# Minibinder variants against ribosome maturation factor RimP

Target, RimP from Bacteroidota: MDYAKIESAVDNAANDNGAFLVELELKPNNIIVAYVDSDKGLSIDQIKMINRQIESDLDRDVEDFNLTVSSPDLNRPLKIWRQYKKNIGRDLKVKFKDRQEEGMLEKVETDYLVLSIPNKKKSAPNVELEIQFADIAEAKVAIRFKKKF

Starting binder: HSKEEDEEMMEILEMIMKILMKIMEKLKQLYENVAEKSGKGSKKMQELLQYIVFLQHFVNQMMEMVNDMMEELEEEQQ

This is the structural model for those sequences.
Amino acid sequence: MDYAKIESAVDNAANDNGAFLVELELKPNNIIVAYVDSDKGLSIDQIKMINRQIESDLDRDVEDFNLTVSSPDLNRPLKIWRQYKKNIGRDLKVKFKDRQEEGMLEKVETDYLVLSIPNKKKSAPNVELEIQFADIAEAKVAIRFKKKF
Amino acid sequence: HSKEEDEEMMEILEMIMKILMKIMEKLKQLYENVAEKSGKGSKKMQELLQYIVFLQHFVNQMMEMVNDMMEELEEEQQ
């Protein structure tokens, strides 16, 4: 298995079809999940075209592996800067240093993001928190339910 | 919209999200089960895995839409 060759083929196919490579995940039994995404939301037709181009560029019948092209779901941690920009306006749960904060992703800059966090005092304005990317251990889209069981 | 209507809409959106999250969990389990049974380089199994991923993708798109609607509804209630 030539991982660099696979990564290059996926990267090229994603870029040629209006998407970008997020990561490759190696799974047991020679399965590779290629996670790709797009700024405007990935369509099934884009995934099909990406998959077809990879098949053309790699001879999968000769390679001893299975590859699936997938988008990251809401529960998958954000890995690259471009994913953060796509999620501006959504609630994130961010682990950084010894803290965990949850708030709306208001701004994404080169080296940091800004969360808008609800104030404990309901009448007070939201608190803006600047978090350096270098300090982030994990960031995910947060799905909030009013009723917590 | 009235506050009561917004609360009813939120409850419905939350029920939809819970259903979608459960479907996604089952699709992920199905993917792993099928993947575990795959032989190396099996073209039919690869196609089946990709179909499961297409289903996961559709469910995720619905989850993103519902989550955005829930967040938008919360902003209107501020």

All structures and binding effects below were computed, and only experiments could confirm them.

## Helix 2 near target R90 and helix 1 near target F145

The first variant combined K40P in the binder's loop with N67Y in helix 2. K40 had no stable target contact, and N67 only grazed target L74 and V141–I143. Upon these mutations, the complex was predicted to form more readily, and the variant became the parent. P40 rested against target D64, and the backbone of binder G41 gained a hydrogen bond to target N66. Y67 lay against target L74, R90, V141 and I143 and hydrogen-bonded to the D91 backbone. Tyrosine can cover a greasy patch while keeping a polar tip, but the two mutations' contributions were not separated.

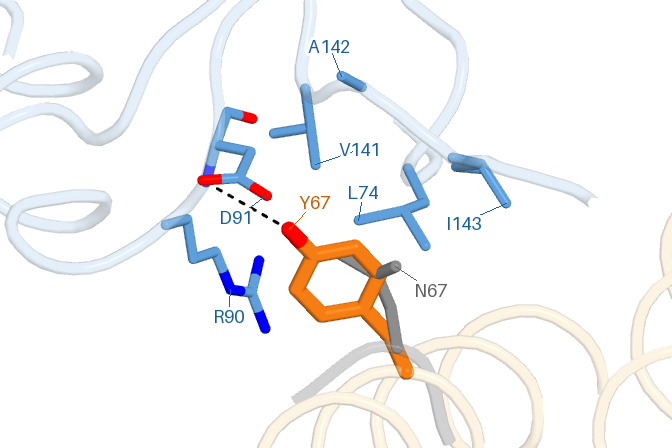
N67Y beside target L74, R90, D91 and V141–I143, with the old side chain gray, the new one orange and target residues blue. Dashes in these pictures mark polar contacts in a single prediction; the text goes by what most predictions agree on, which may be fewer bonds.

D6L, K18M, E64H and E72M were tested together. D6 and E72 had no lasting contacts, K18 leaned on target F145, and E64 formed a salt bridge with target R90. The set greatly impaired predicted binding and was dropped. No reliable bound structure emerged, so the cause remained unclear, although all four mutations removed a charge.

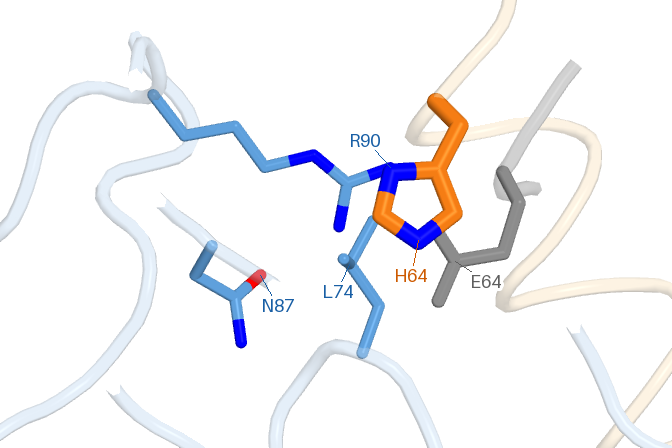
E64H, overlaid on the earlier design's pose, near target L74, N87 and R90.

K18M returned with E36K, Y51D and E64N. Besides the K18 and E64 contacts just described, the E36 backbone bonded to target N29, while Y51 had no steady partner. Predicted binding was on par with that of the parent, which was retained. M18 still met target F145, K36 kept the backbone bond, and N64 hydrogen-bonded to target R90. The salt bridge therefore appeared replaceable by a neutral bond.

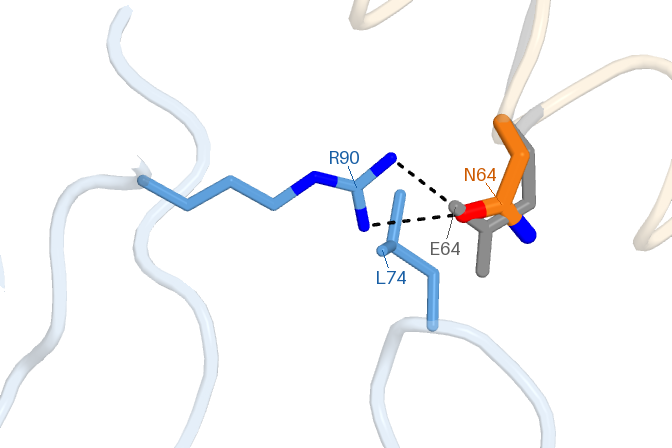
E64N with target L74 and R90.

Another variant carried E14I, K18E, P40H and Y67W. E14 and K18 touched target F145, E14 also bonded to the target K146 backbone, P40 met target D64, and Y67 covered the patch around target L74. The prediction was sharply reduced binding, and the parent stayed. I14 lost its contacts, and W67 covered the patch without bonding to target D91. H40 bonded to the target D64 backbone, but the G41 bond to target N66 disappeared. Losing several hydrogen bonds may have been the cost.

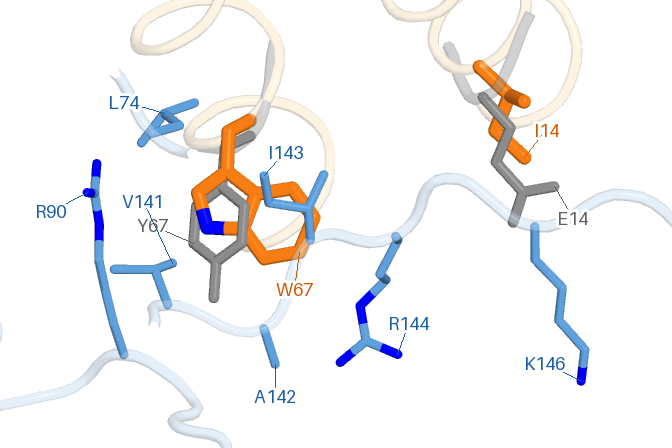
Y67W and E14I with target L74, R90, V141–R144 and K146.

F54L was paired with the reversion Y67N. F54 sat against target I44, I47 and K48, and Y67 against the target L74 patch. In short, binding was expected to stay about the same, and neither was kept. L54 retained target I47 and K48, while N67 scarcely reached the patch. Binder M17, E64 and E71 recovered contacts with target I143, L74 and D91, respectively, perhaps compensating for the missing ring.

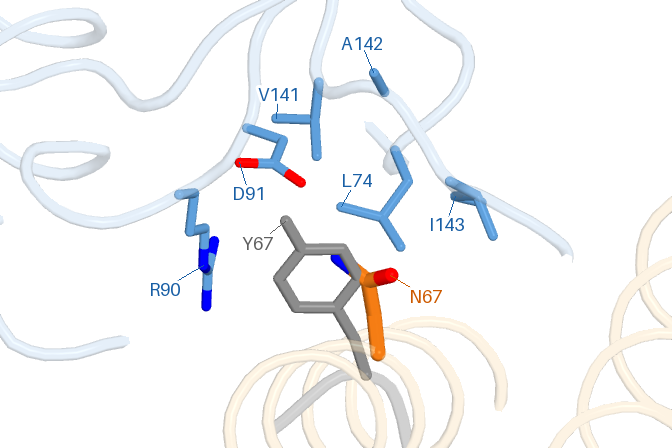
Y67N with target L74, R90, D91 and V141–I143.

## The binder loop and contacts along helix 2

The other reversion, P40K, came with M63I. P40 had touched target D64, and M63 target L74. Upon these changes, the modelled complex formed about as readily, so the parent remained. K40 had no stable partner, and I63 preserved the hydrophobic contact. Neither P40 nor Y67 thus seemed indispensable while the other was present.

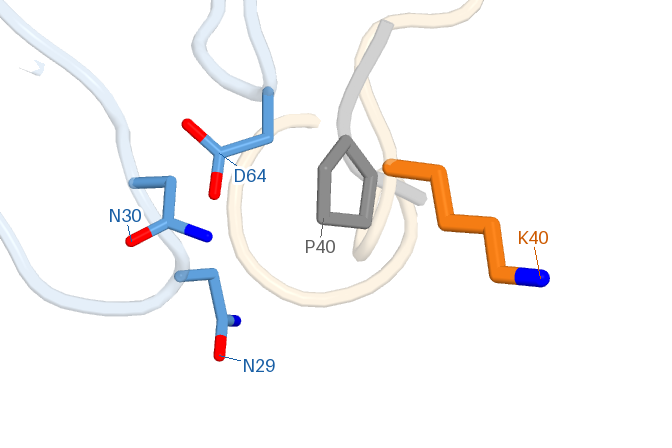
P40K near target N29, N30 and D64.

P40R and G41W enlarged loop residues that had met target D64 and, through the backbone, target N66. The pair did not appreciably move predicted binding and was set aside. R40 bonded to the target R60 backbone but brought two positive charges together. W41 kept the backbone bond and lay against target I31 and N66. Lost contacts from binder Y31, E36 and Q46 may have offset these gains.

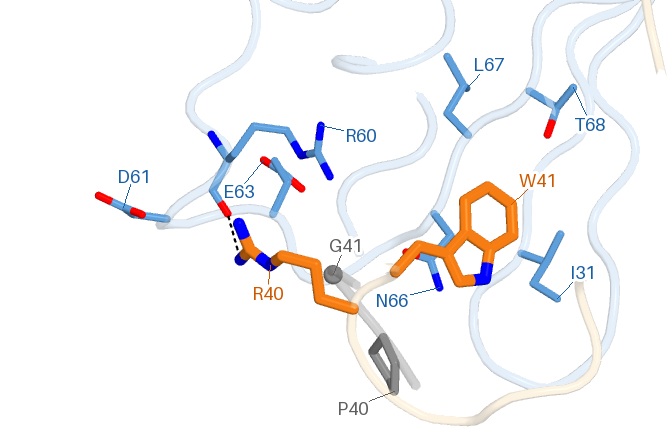
P40R and G41W with target I31, R60, D61, E63 and N66–T68.

M15D, K18F, E32Q and N60K spanned both helices. M15 had no regular contact, K18 touched target F145, E32 paired with target K27, and N60 met target D73 and the L74 backbone. Predicted binding was worse than that of the parent, and the variant was rejected. D15 gained a salt bridge to target K147 and F18 moved to target F149, but Q32 gave up its salt bridge. K60 shifted toward target S70–D73, and both it and binder M63 lost target L74. The new contacts apparently did not repay the old ones.

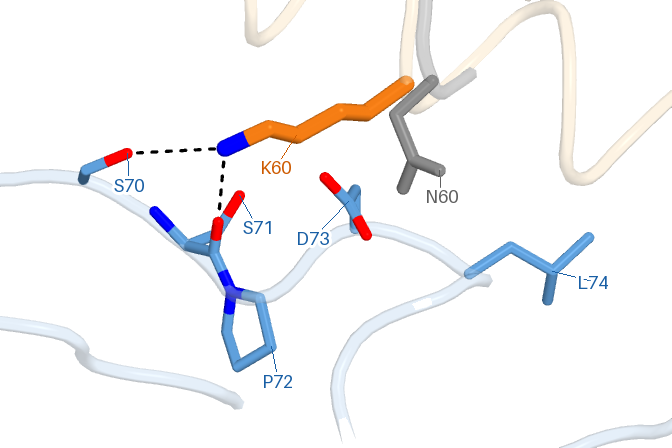
N60K with target S70–L74.

Q46N and E64N shortened two helix 2 side chains. Q46 touched target N66 and bonded to the L67 backbone, and E64 paired with target R90. The predicted effect on binding was negligible, and the parent was kept. N46 reproduced the glutamine's contacts and N64 again hydrogen-bonded to target R90, suggesting that a short amide sufficed at both sites.

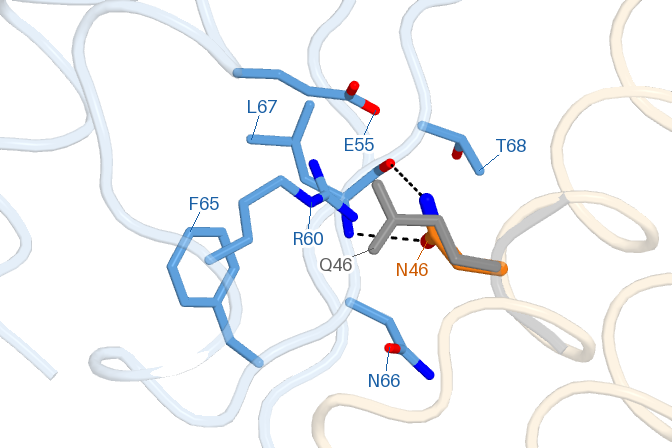
Q46N with target E55, R60 and F65–T68.

## Helix 2 along the target N66–S70 strand

L49M and V53A altered neighbouring turns of helix 2. L49 made only glancing contact with target I31, N66 and T68, and V53 rested on target S70. In brief, better binding was predicted, and this variant became the parent. M49 settled against target I31 and N66, while A53 only skimmed the strand. Binder Q50 shifted its side-chain contact from target T68 to V69, and binder S38 bonded to target N66. A flexible methionine beside a smaller residue may have seated the helix better.

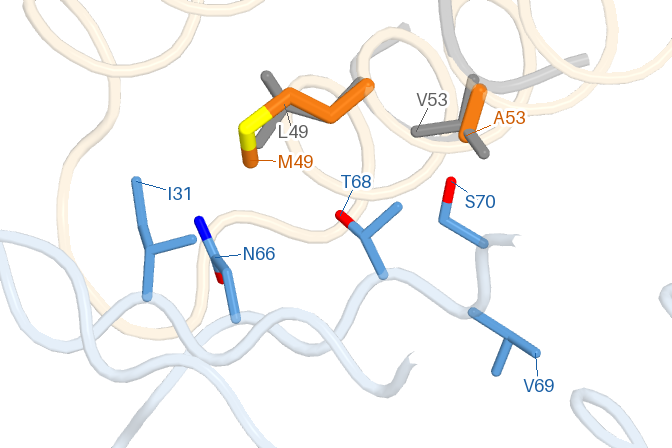
V53A and L49M with target I31, N66 and T68–S70.

K18M, E36K, Q46S and F54L followed. K18 touched target F145, E36 brushed target N29, and F54 lay on target I44, I47 and K48. Q46 now bonded to target E55 and R60 as well as the L67 backbone. Upon mutation, the complex was predicted to form about as readily, and nothing was carried forward. S46 lost those bonds and L54 lost target I44, while M18 added target F149 and the K36 backbone bonded to target N29. Either the Q46 bonds mattered little or gains elsewhere balanced them.

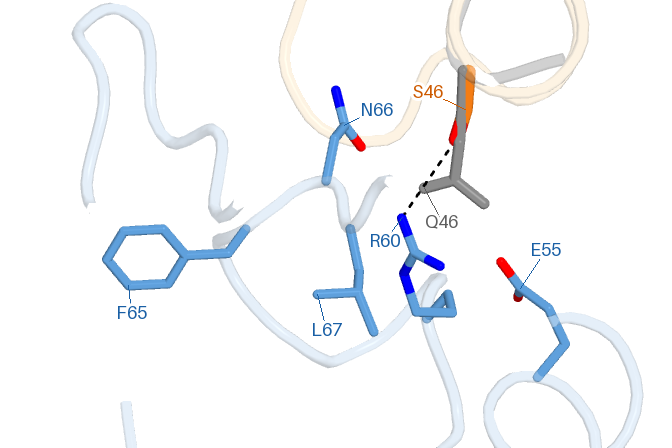
Q46S with target E55, R60 and F65–L67.

E36L, Q50L, F58I and Y67W were then combined. E36 was marginal to the interface, Q50 bonded to the target V69 backbone, F58 touched target I44, and Y67 covered the target L74 patch. The combination severely impaired computed binding and was discarded. I58 kept its contact, but W67 lost target V141, and leucine at position 50 could not hydrogen-bond to the strand. The G41 bond to target N66 also vanished. Both Y67W variants fared badly, though neither isolated that mutation.

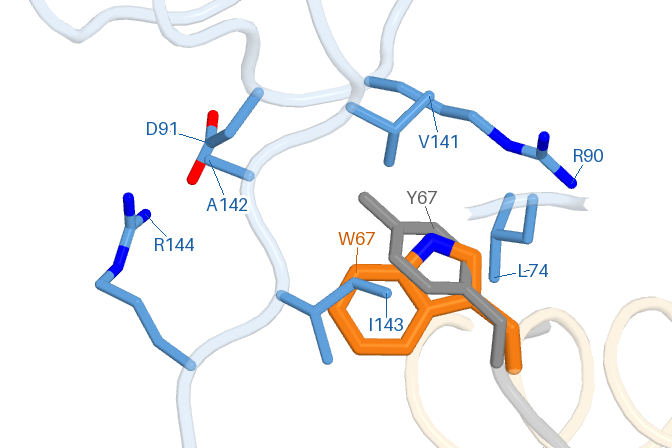
Y67W with target L74, R90, D91 and V141–R144.

P40S and Q50E replaced the proline at target D64 and the glutamine bonded to target V69. Predicted binding was far worse than that of the parent, which was retained. S40 hydrogen-bonded to target D64, but E50 lost target V69, and the bonds from binder G41 to target N66 and from binder Q46 to target E55 and R60 broke. Glutamate lacks glutamine's hydrogen-bond donor, so, like leucine, it may have been unable to hold the strand.

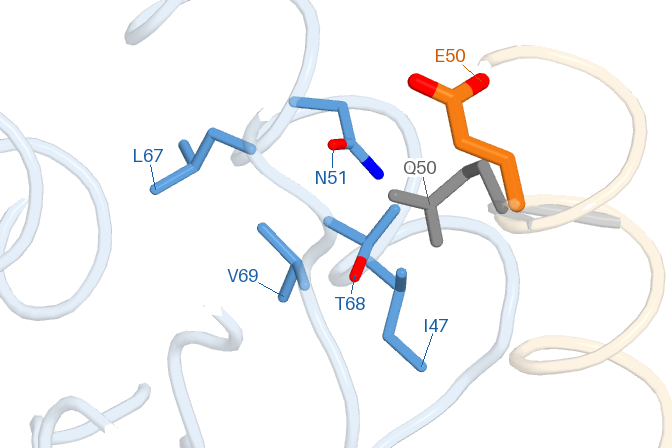
Q50E with target I47, N51 and L67–V69.

## Both helices and the loop near target N29 and N66

One variant introduced K18L, M24K, A35Y and Q46Y. K18 touched target F145, M24 brushed target D73, the A35 backbone bonded to target N29, and Q46 linked target E55, R60 and L67. The prediction was a large loss of binding, and the parent stayed. K24 formed a salt bridge with target D73 as binder K28 lost its own. Y35 spread over target N29, I31 and N66, and Y46 kept target E55 and R60 but left the strand. Two added rings may have crowded this region despite their new contacts.

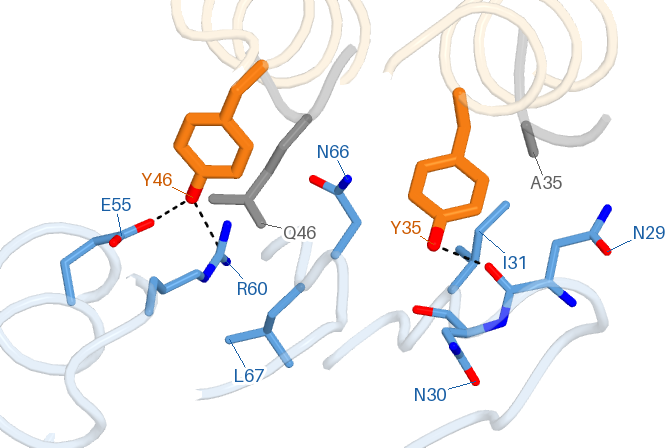
Q46Y and A35Y with target N29–I31, E55, R60, N66 and L67.

Y31Q, S38A, Q46T and M63F were made together. Y31 touched target K27 and V33 and bonded to T68, S38 bonded to target N66, Q46 held its polar network, and M63 touched target L74. In short, much weaker binding was expected, and the set was dropped. Q31 and A38 hardly reached the target, T46 bonded only to target N66, and the salt bridge from binder E32 to target K27 broke. F63 added target I143. Removing the Y31 ring was a plausible but unisolated cause.

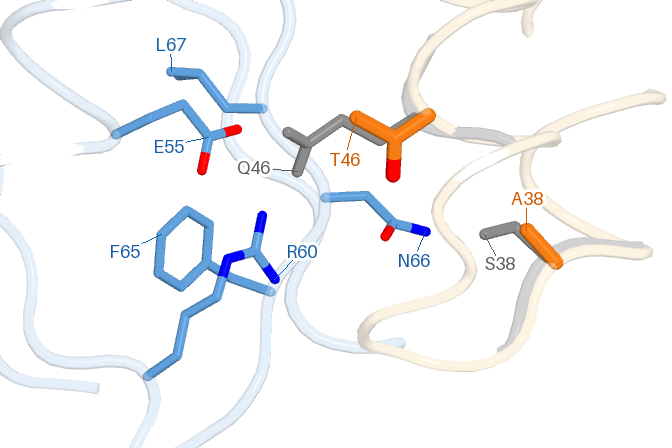
Q46T and S38A with target E55, R60 and F65–L67.

M17V and E36R changed helix 1, where M17 lay against target F145 and E36 grazed target N29. Upon these mutations, the modelled complex formed far less readily, and neither was adopted. Both new residues kept similar contacts, which left the large effect poorly explained. Binder M49 lost target I31 and binder M63 lost target L74, so the shorter, branched valine may have shifted the helices.

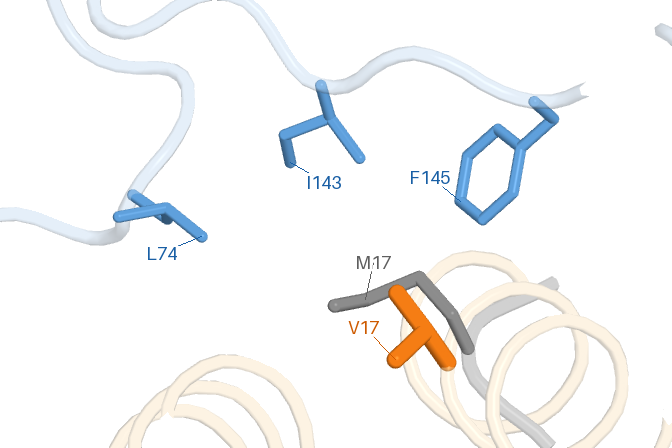
M17V with target L74, I143 and F145.

K28H, G39E, S42D and E71Q altered both helices and the loop. K28 formed a salt bridge with target D73, the G39 and S42 backbones bonded to target N66, and E71 lightly touched target G89 and R90. The set improved predicted binding and became the parent. H28 hydrogen-bonded to target D73, E39 and D42 kept their backbone bonds, and Q71 bonded to the target G89 backbone. Binder G41 added a backbone bond to target F65, and Q50 a bond to target N51, although Y31 lost target K27 and V33. A better-seated loop and less negative charge near target D91 may both have helped.

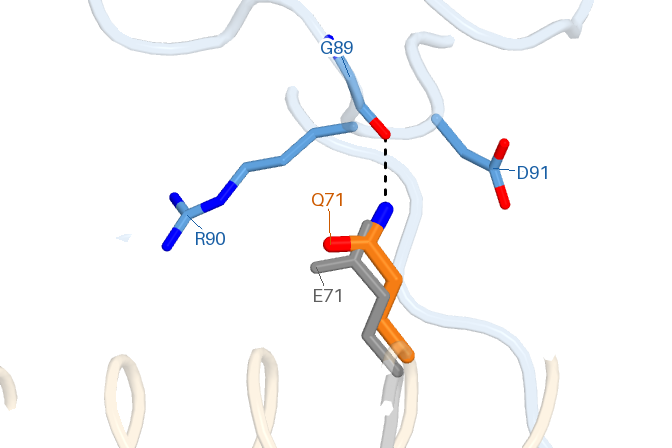
E71Q with target G89, R90 and D91.

M10Q, S38A, Q46D and F58K were tested on this parent. M10 had no persistent contact, the S38 backbone bonded to target N29, Q46 held target E55, R60 and L67, and F58 touched target I44. Predicted binding was on par with that of the parent, which was retained. A38 lost its bond, while K58 still met target I44. D46 kept the target L67 backbone bond despite lying near negatively charged target E55, again suggesting tolerance for short polar residues here.

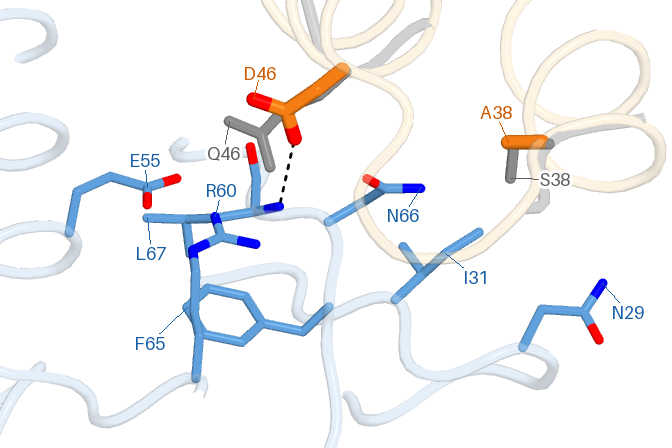
Q46D and S38A with target N29, I31, E55, R60 and F65–L67.

## The resulting design

The best design carried K28H, G39E, K40P, S42D, L49M, V53A, N67Y and E71Q. It was predicted to bind far better than the starting binder, with a confidently modelled interface.

Its sequence: HSKEEDEEMMEILEMIMKILMKIMEKLHQLYENVAEKSEPGDKKMQELMQYIAFLQHFVNQMMEMVYDMMQELEEEQQ

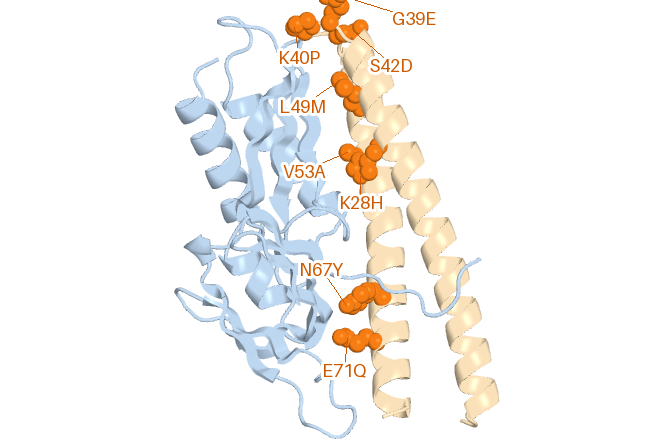
The final complex, with the target pale blue, the binder pale orange and side chains that differ from the start as orange spheres.

## What RimP favored

The predictions favored a binder that followed the target F65–S70 strand closely. This involved loop backbone bonds to target F65 and N66, glutamine at binder position 50 for the V69 backbone, and methionine at 49 together with alanine at 53. Binder Y31 bonded to target T68, while H57, N60 and Q61, polar residues in the middle of helix 2, bonded to the backbone of target L42 or L74.

Hydrophobic side chains suited the flanking patches: binder M17 and M21 at target F145, F54 at target I44 and I47, and M63 and Y67 at target L74. Leucine was tolerated at 54 and isoleucine at 63. Neutral hydrogen bonds appeared adequate at 28 and 64, and position 46 accepted asparagine, serine or aspartate.

The predictions argued against leucine or glutamate at 50, tryptophan at 67, paired tyrosines at 35 and 46, and shortening Y31 or M17. Each was tested only alongside other mutations, so these cautions remain inferences.